The target is an integron gene cassette protein from Paenibacillus, or possibly one domain of it.

Target sequence: MPHIKAIQTPLGELHGRDAVYLDQVHMNYAKKELVLKGEINGGLASEAVDDFVPYELIFTGVYYFNMIELDVALDMPEQKYTQGSSFDELTDTPLLATIASARGKNLKHFLLKTYDDILEIACRDYKMTI

Starting binder sequence: QLSLERRRRAREANRDLVRLLRRAPGSSPEEFERALEAFLRAYESPEFRADILRMFESHYEFLVRYPRGEGQAEFLEDFRKFLEELRERQ

Every structure here, and every gain, loss or tie in binding, is computed rather than measured.

With the starting design as the reference, the first variant changes binder arginine 65 to lysine, and binding to the target probably persists unchanged. Both side chains, on the binder's third helix, form a salt bridge with target Glu13, so either positive group seems to serve. The edit is not kept.

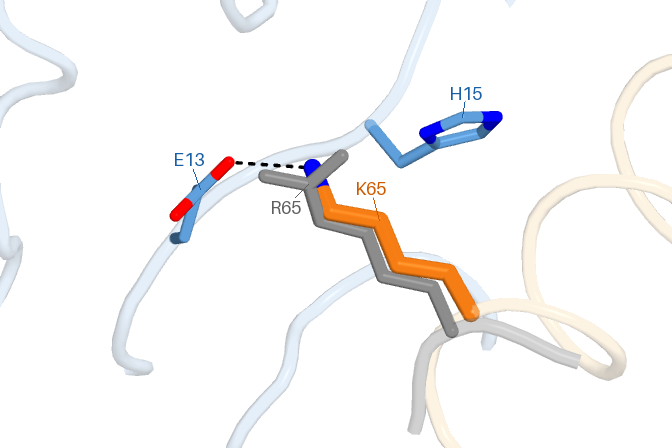
Arginine 65 to lysine near target Glu13 and His15, with the old side chain in gray, the new one in orange and target residues in blue. These views use one predicted model apiece and draw its polar contacts as dashes; only those that persist from model to model count as bonds in the text.

For valine 18 to asparagine, in the binder's first helix, predicted affinity is greatly improved. Valine rests against target Gly43 and Asp50, whereas asparagine hydrogen-bonds to target Asn41. A small amide probably suits this polar patch better than a hydrocarbon does. The gain comes even though binder Arg54 loses its salt bridge to target Asp18. This variant becomes the reference.

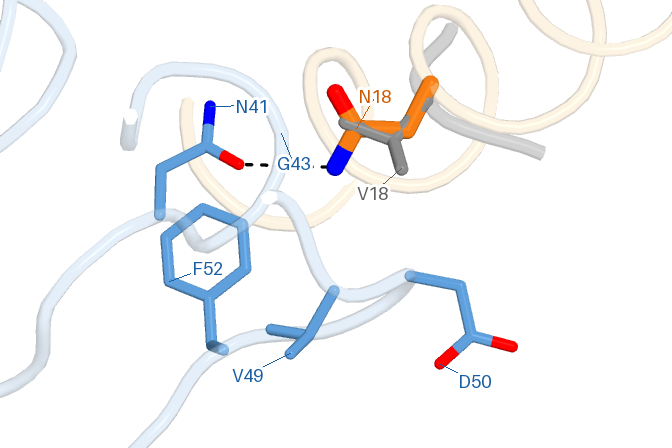
Valine 18 to asparagine, with target Asn41, Gly43 and Asp50.

The variant with arginine 54 to glutamine and serine 58 to tyrosine, both in the third helix, is seemingly no different as a binder when modelled. Gln54 replaces a close approach of like charges with a hydrogen bond to target Arg17. Tyr58 gives up serine's hydrogen bonds to target Asp18 and the His15 backbone, lying against Gly16 and Arg17 instead. Gains and losses may cancel, and the reference stands.

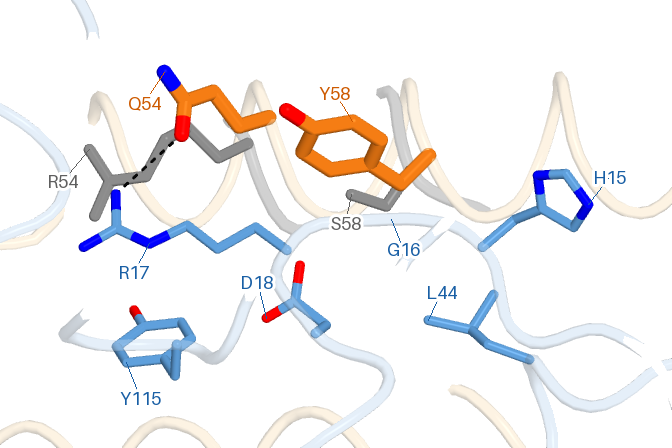
Arginine 54 to glutamine and serine 58 to tyrosine, with target His15, Gly16, Arg17 and Asp18.

With aspartate 51 to glutamate in its third helix, the binder is predicted to match the reference. The longer side chain keeps both the charge and the hydrogen bond to target Tyr115, suggesting some latitude in reach. Asp51 stays in the binder.

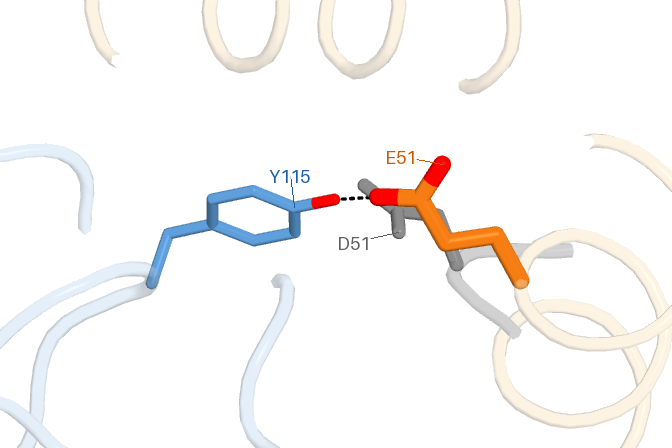
Aspartate 51 to glutamate beside target Tyr115.

There is reason to expect that asparagine 18 to phenylalanine makes binding much weaker. The ring loses the hydrogen bond to target Asn41 and settles against Gly43 and Asp50, as valine did. Both nonpolar residues fare far worse than asparagine, which points to a need for polar pairing here. Asn18 is retained.

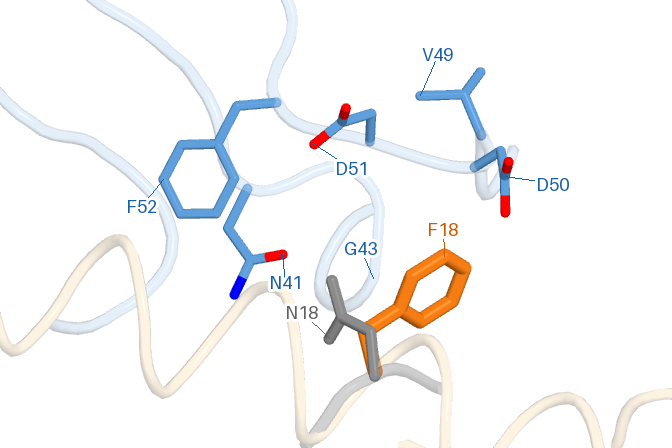
Asparagine 18 to phenylalanine, with target Asn41, Gly43 and Asp50.

In the variant with phenylalanine 48 to histidine and arginine 68 to tyrosine, predicted recognition of the target is intact. These loop residues only graze the target, Phe48 at Tyr115 and Arg68 at Gly43 and Ala48, and neither replacement makes a lasting contact. There is apparently little to lose, and neither edit is adopted.

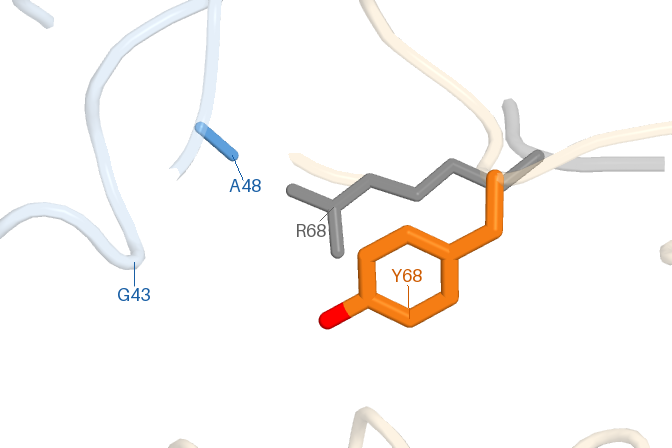
Arginine 68 to tyrosine near target Gly43 and Ala48.

For the variant with arginine 22 to glutamine and glutamate 61 to glutamine, binding probably stays as it is. Position 22, in the first helix, just brushes target Asp50 before and after. Position 61, in the third, loses a faint contact with target His15. Both charges look peripheral in this reference, which is kept.

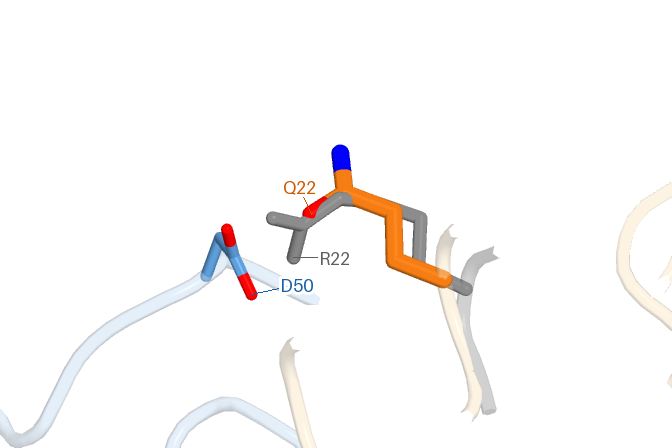
Arginine 22 to glutamine near target Asp50.

For phenylalanine 62 to glycine together with tyrosine 66 to glutamine, predicted affinity is compromised. Phe62, on the third helix, covers target His15, Leu44, Ala45 and Ser46, and glycine leaves no side chain to do so. In the following loop, Gln66 loses tyrosine's hydrogen bond to target Glu13 and its packing on Ser46. Lost aromatic coverage is a likely cause, though the two effects cannot be separated. Both edits are dropped.

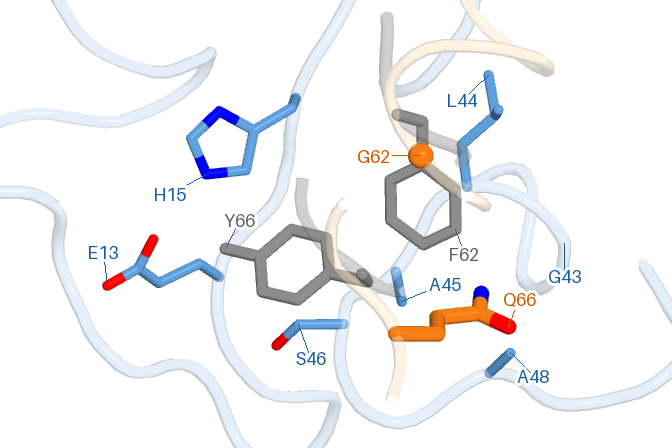
Phenylalanine 62 to glycine and tyrosine 66 to glutamine, with target Glu13, His15, Leu44, Ala45 and Ser46.

Modelled with the target, the variant with arginine 15 to lysine and tyrosine 66 to threonine appears to be a weaker binder. Lys15, in the first helix, still lies against target Phe52 but lacks arginine's salt bridge to target Asp51. Thr66, perhaps too short, has no stable contact with the target. Either loss could matter, and the reference holds.

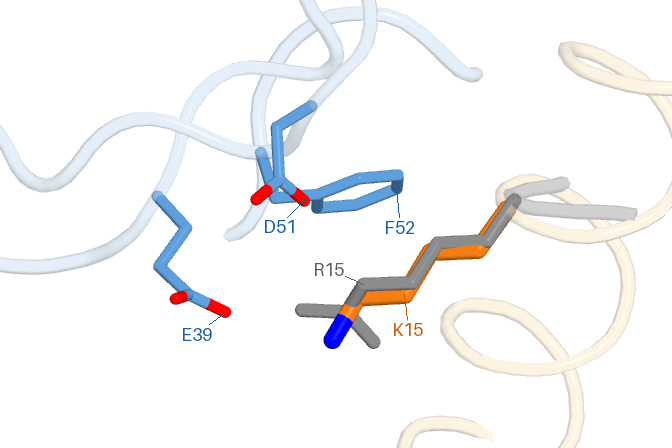
Arginine 15 to lysine, with target Glu39, Asp51 and Phe52.

With phenylalanine 62 to leucine and tyrosine 66 to glutamine, the binder is expected to underperform the reference. Leucine keeps only target Leu44 from the patch that the ring covers, and Gln66 is disengaged. New packing by binder Asn14, Ser58 and His59 does not make up the difference. A smaller hydrophobic residue at 62 is apparently not enough, at least with Tyr66 also gone. The variant is set aside.

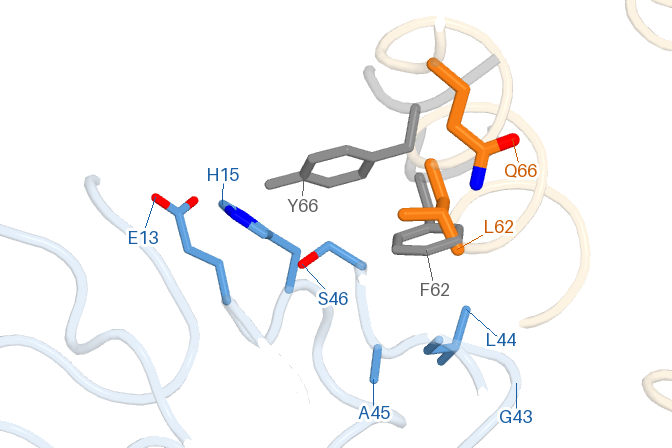
Phenylalanine 62 to leucine and tyrosine 66 to glutamine, with target Glu13, His15, Leu44 and Ser46.

The expectation for glutamate 61 to leucine is that binding becomes neither stronger nor weaker. Glutamate only skims target His15, and leucine finds no consistent partner. As with glutamine here, the side chain seems to contribute little to the interface. Glu61 remains.

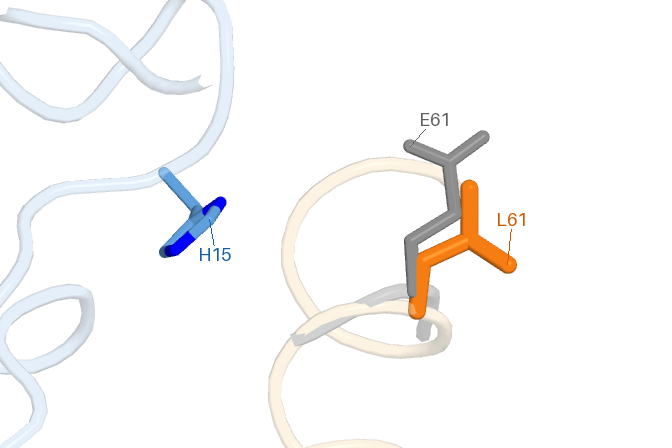
Glutamate 61 to leucine near target His15.

In the variant with histidine 59 to phenylalanine, on the third helix, predicted recognition is poorer. Both rings sit against target Leu44, so the contacts do not explain the decline. Histidine's smaller size or its polarity may matter, and it is retained.

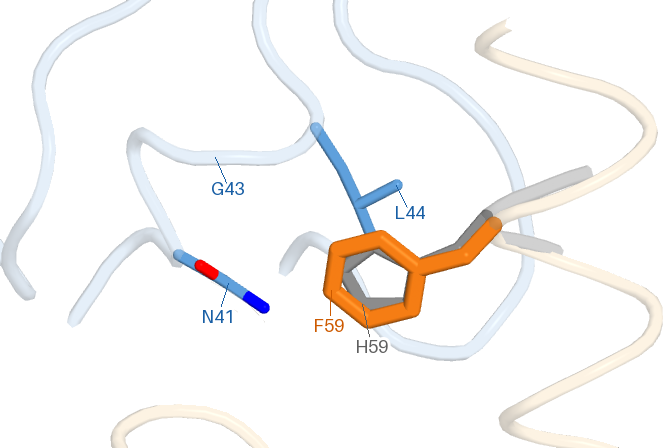
Histidine 59 to phenylalanine, with target Asn41, Gly43 and Leu44.

For the variant with serine 58 to glutamate and tyrosine 66 to phenylalanine, binding probably improves. Glu58 exchanges serine's hydrogen bonds for bonds to the backbone of target Arg17 and Asp18, and packs against Gly16 and Arg17. Backbone NH groups are good partners for a carboxylate, which may offset the nearby negative charge of Asp18. Phe66 loses the hydrogen bond to target Glu13 but lies across Glu13, His15 and Ser46. Elsewhere, binder Arg22 gains a salt bridge to target Asp51, and binder Arg54 regains its own to Asp18. Neither edit can be credited alone, and both enter the new reference.

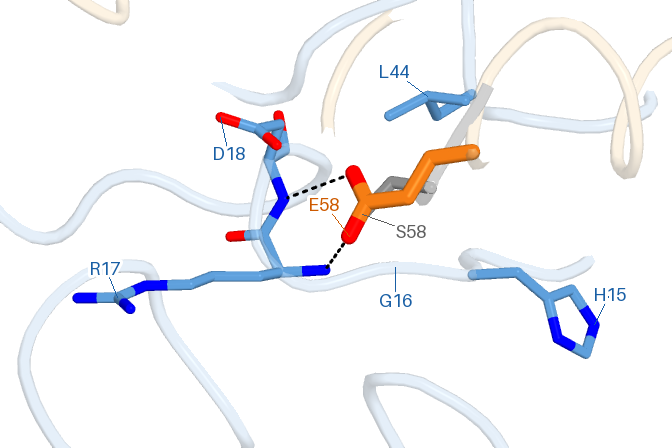
Serine 58 to glutamate, with target Gly16, Arg17 and Asp18.

For arginine 11 to glutamine with glutamate 58 to histidine, computed affinity is severely compromised. Gln11, in the first helix, keeps the packing on target Tyr21 and Phe52, but arginine's salt bridges to Asp23 and Glu39 give way to a hydrogen bond to Glu39. His58 loses the backbone hydrogen bonds and touches only target Gly16. Polar anchors on both helices weaken at once, which plausibly explains the size of the drop. Neither edit is kept.

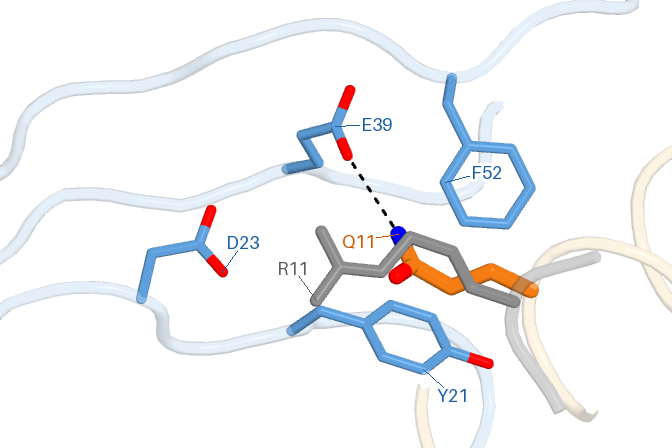
Arginine 11 to glutamine, with target Tyr21, Asp23, Glu39 and Phe52.

The variant with aspartate 51 to alanine and phenylalanine 62 to serine is, by prediction, a far weaker binder. The complex cannot be modelled reliably, so its new contacts are unknown. In the reference, binder Asp51 hardly reaches target Tyr115, while Phe62 spans target His15 and Gly43 through Ser46. The missing ring is therefore the likelier cause, though it is not isolated. The reference is unchanged.

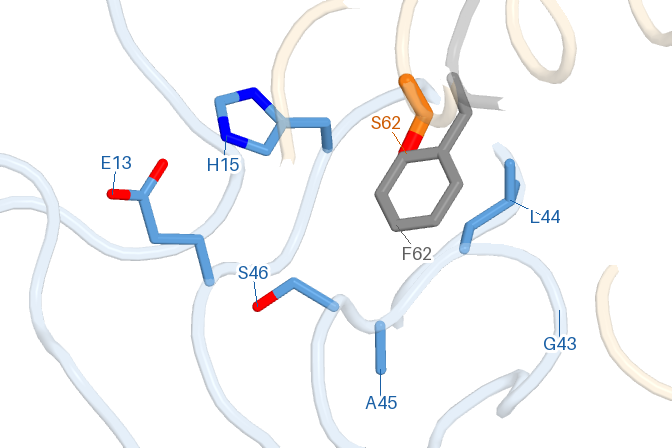
Phenylalanine 62 to serine, laid onto the reference's pose, with target His15 and Gly43 through Ser46.

With arginine 6 to phenylalanine in its first helix, the binder is predicted to fall short of the reference. Arg6 packs against target Tyr115 and hydrogen-bonds to it, while phenylalanine makes only glancing contact. That pairing seems worth more than relief from the like charge of target Arg17. Arg6 stays.

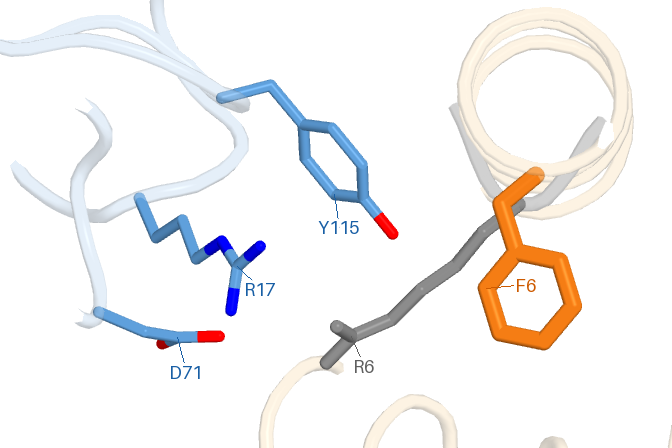
Arginine 6 to phenylalanine, with target Arg17 and Tyr115.

There is reason to expect that serine 3 to arginine leaves binding about the same. Near the start of the first helix, a hydrogen bond to target Asp116 is traded for packing on Asp116 and a salt bridge to Asp117. A salt bridge at the edge of an interface competes with water, which may be why it adds nothing. The edit is not carried forward.

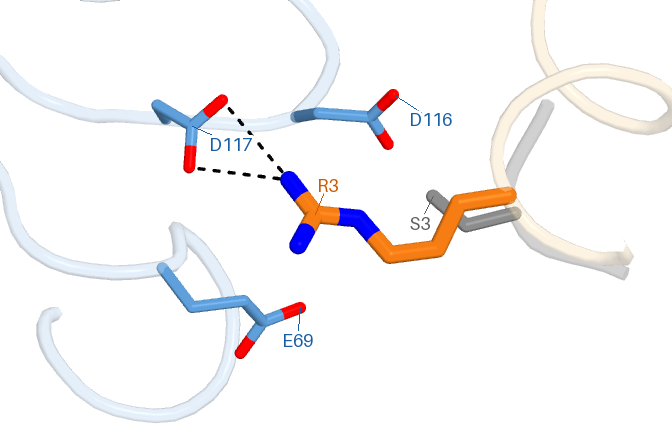
Serine 3 to arginine, with target Asp116 and Asp117.

In the variant with aspartate 51 to leucine and phenylalanine 66 to tyrosine, modelled recognition is poorer. Leu51 is only loosely in touch with target Arg17 and Tyr115, and nearby binder Arg54 loses its packing on Arg17 and its salt bridge to Asp18. Tyr66 hydrogen-bonds to target Glu13 and His15, yet these added bonds bring no net benefit. The cost could lie with either edit, and both are discarded.

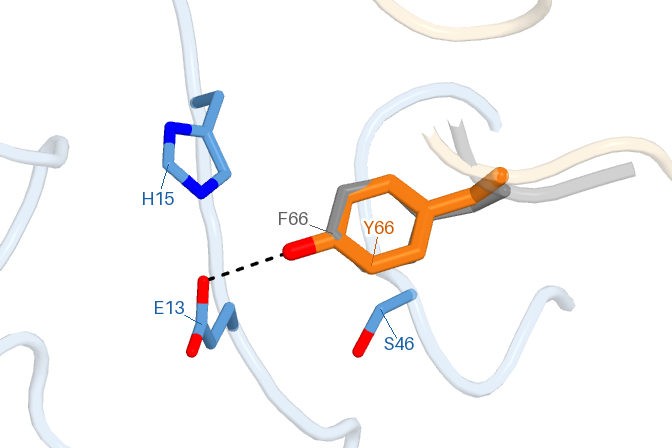
Phenylalanine 66 to tyrosine, with target Glu13, His15 and Ser46.

For the variant with alanine 38 to glutamate and arginine 65 to lysine, binding probably persists unchanged. Position 38, in the second helix, does not engage the target with either residue. Lys65 this time loses the salt bridge to target Glu13, suggesting that the bridge is dispensable. The reference stands.

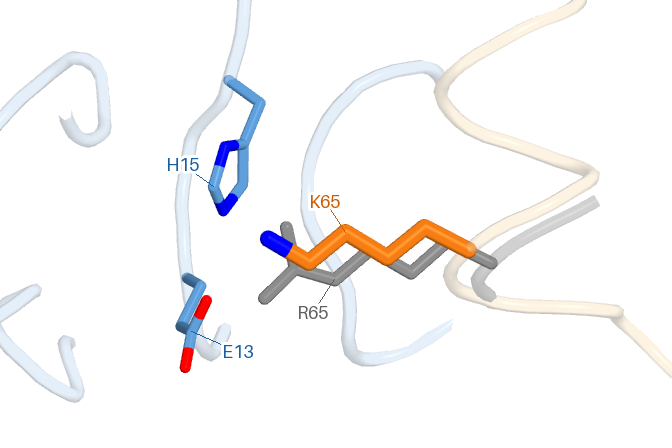
Arginine 65 to lysine, with target Glu13 and His15.

The best design overall carries valine 18 to asparagine, serine 58 to glutamate and tyrosine 66 to phenylalanine. Its interface is modelled with confidence, and it is predicted to bind far better than the starting design.

Final binder sequence: QLSLERRRRAREANRDLNRLLRRAPGSSPEEFERALEAFLRAYESPEFRADILRMFEEHYEFLVRFPRGEGQAEFLEDFRKFLEELRERQ

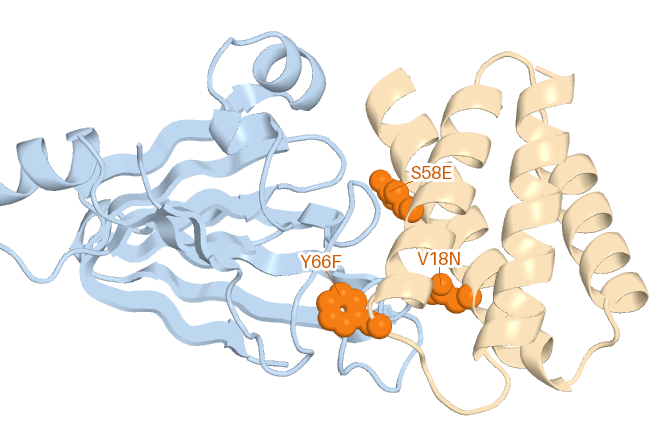
The whole final complex, with the target in pale blue, the binder in pale orange and the side chains that differ from the start as orange spheres.

On the binder's first helix, the predictions favor side chains that pair with the target's polar groups. The clearest case is a small amide at 18, hydrogen-bonded to target Asn41. Arginine is favored at 6 against target Tyr115 and, on evidence from paired edits, at 11 and 15, where it lies on target Phe52 and reaches neighboring carboxylates. Binder Arg7 and Asn14 also make extensive contacts, but their importance is untested.

On the third helix and the following loop, the predictions favor histidine at 59 against target Leu44. Paired edits support glutamate at 58 against the backbone of target Arg17 and Asp18, and phenylalanine at 62 and 66 over target His15 and the stretch from Gly43 to Ser46. Binder positions 3, 38, 48, 61 and 65 look tolerant of the edits tried.

The predictions argue against nonpolar residues at 18 and phenylalanine at 6 or 59. Every variant that removes the ring at 62 or 66, or replaces the acid at binder position 51 with a hydrocarbon, also fares worse, though always alongside another edit.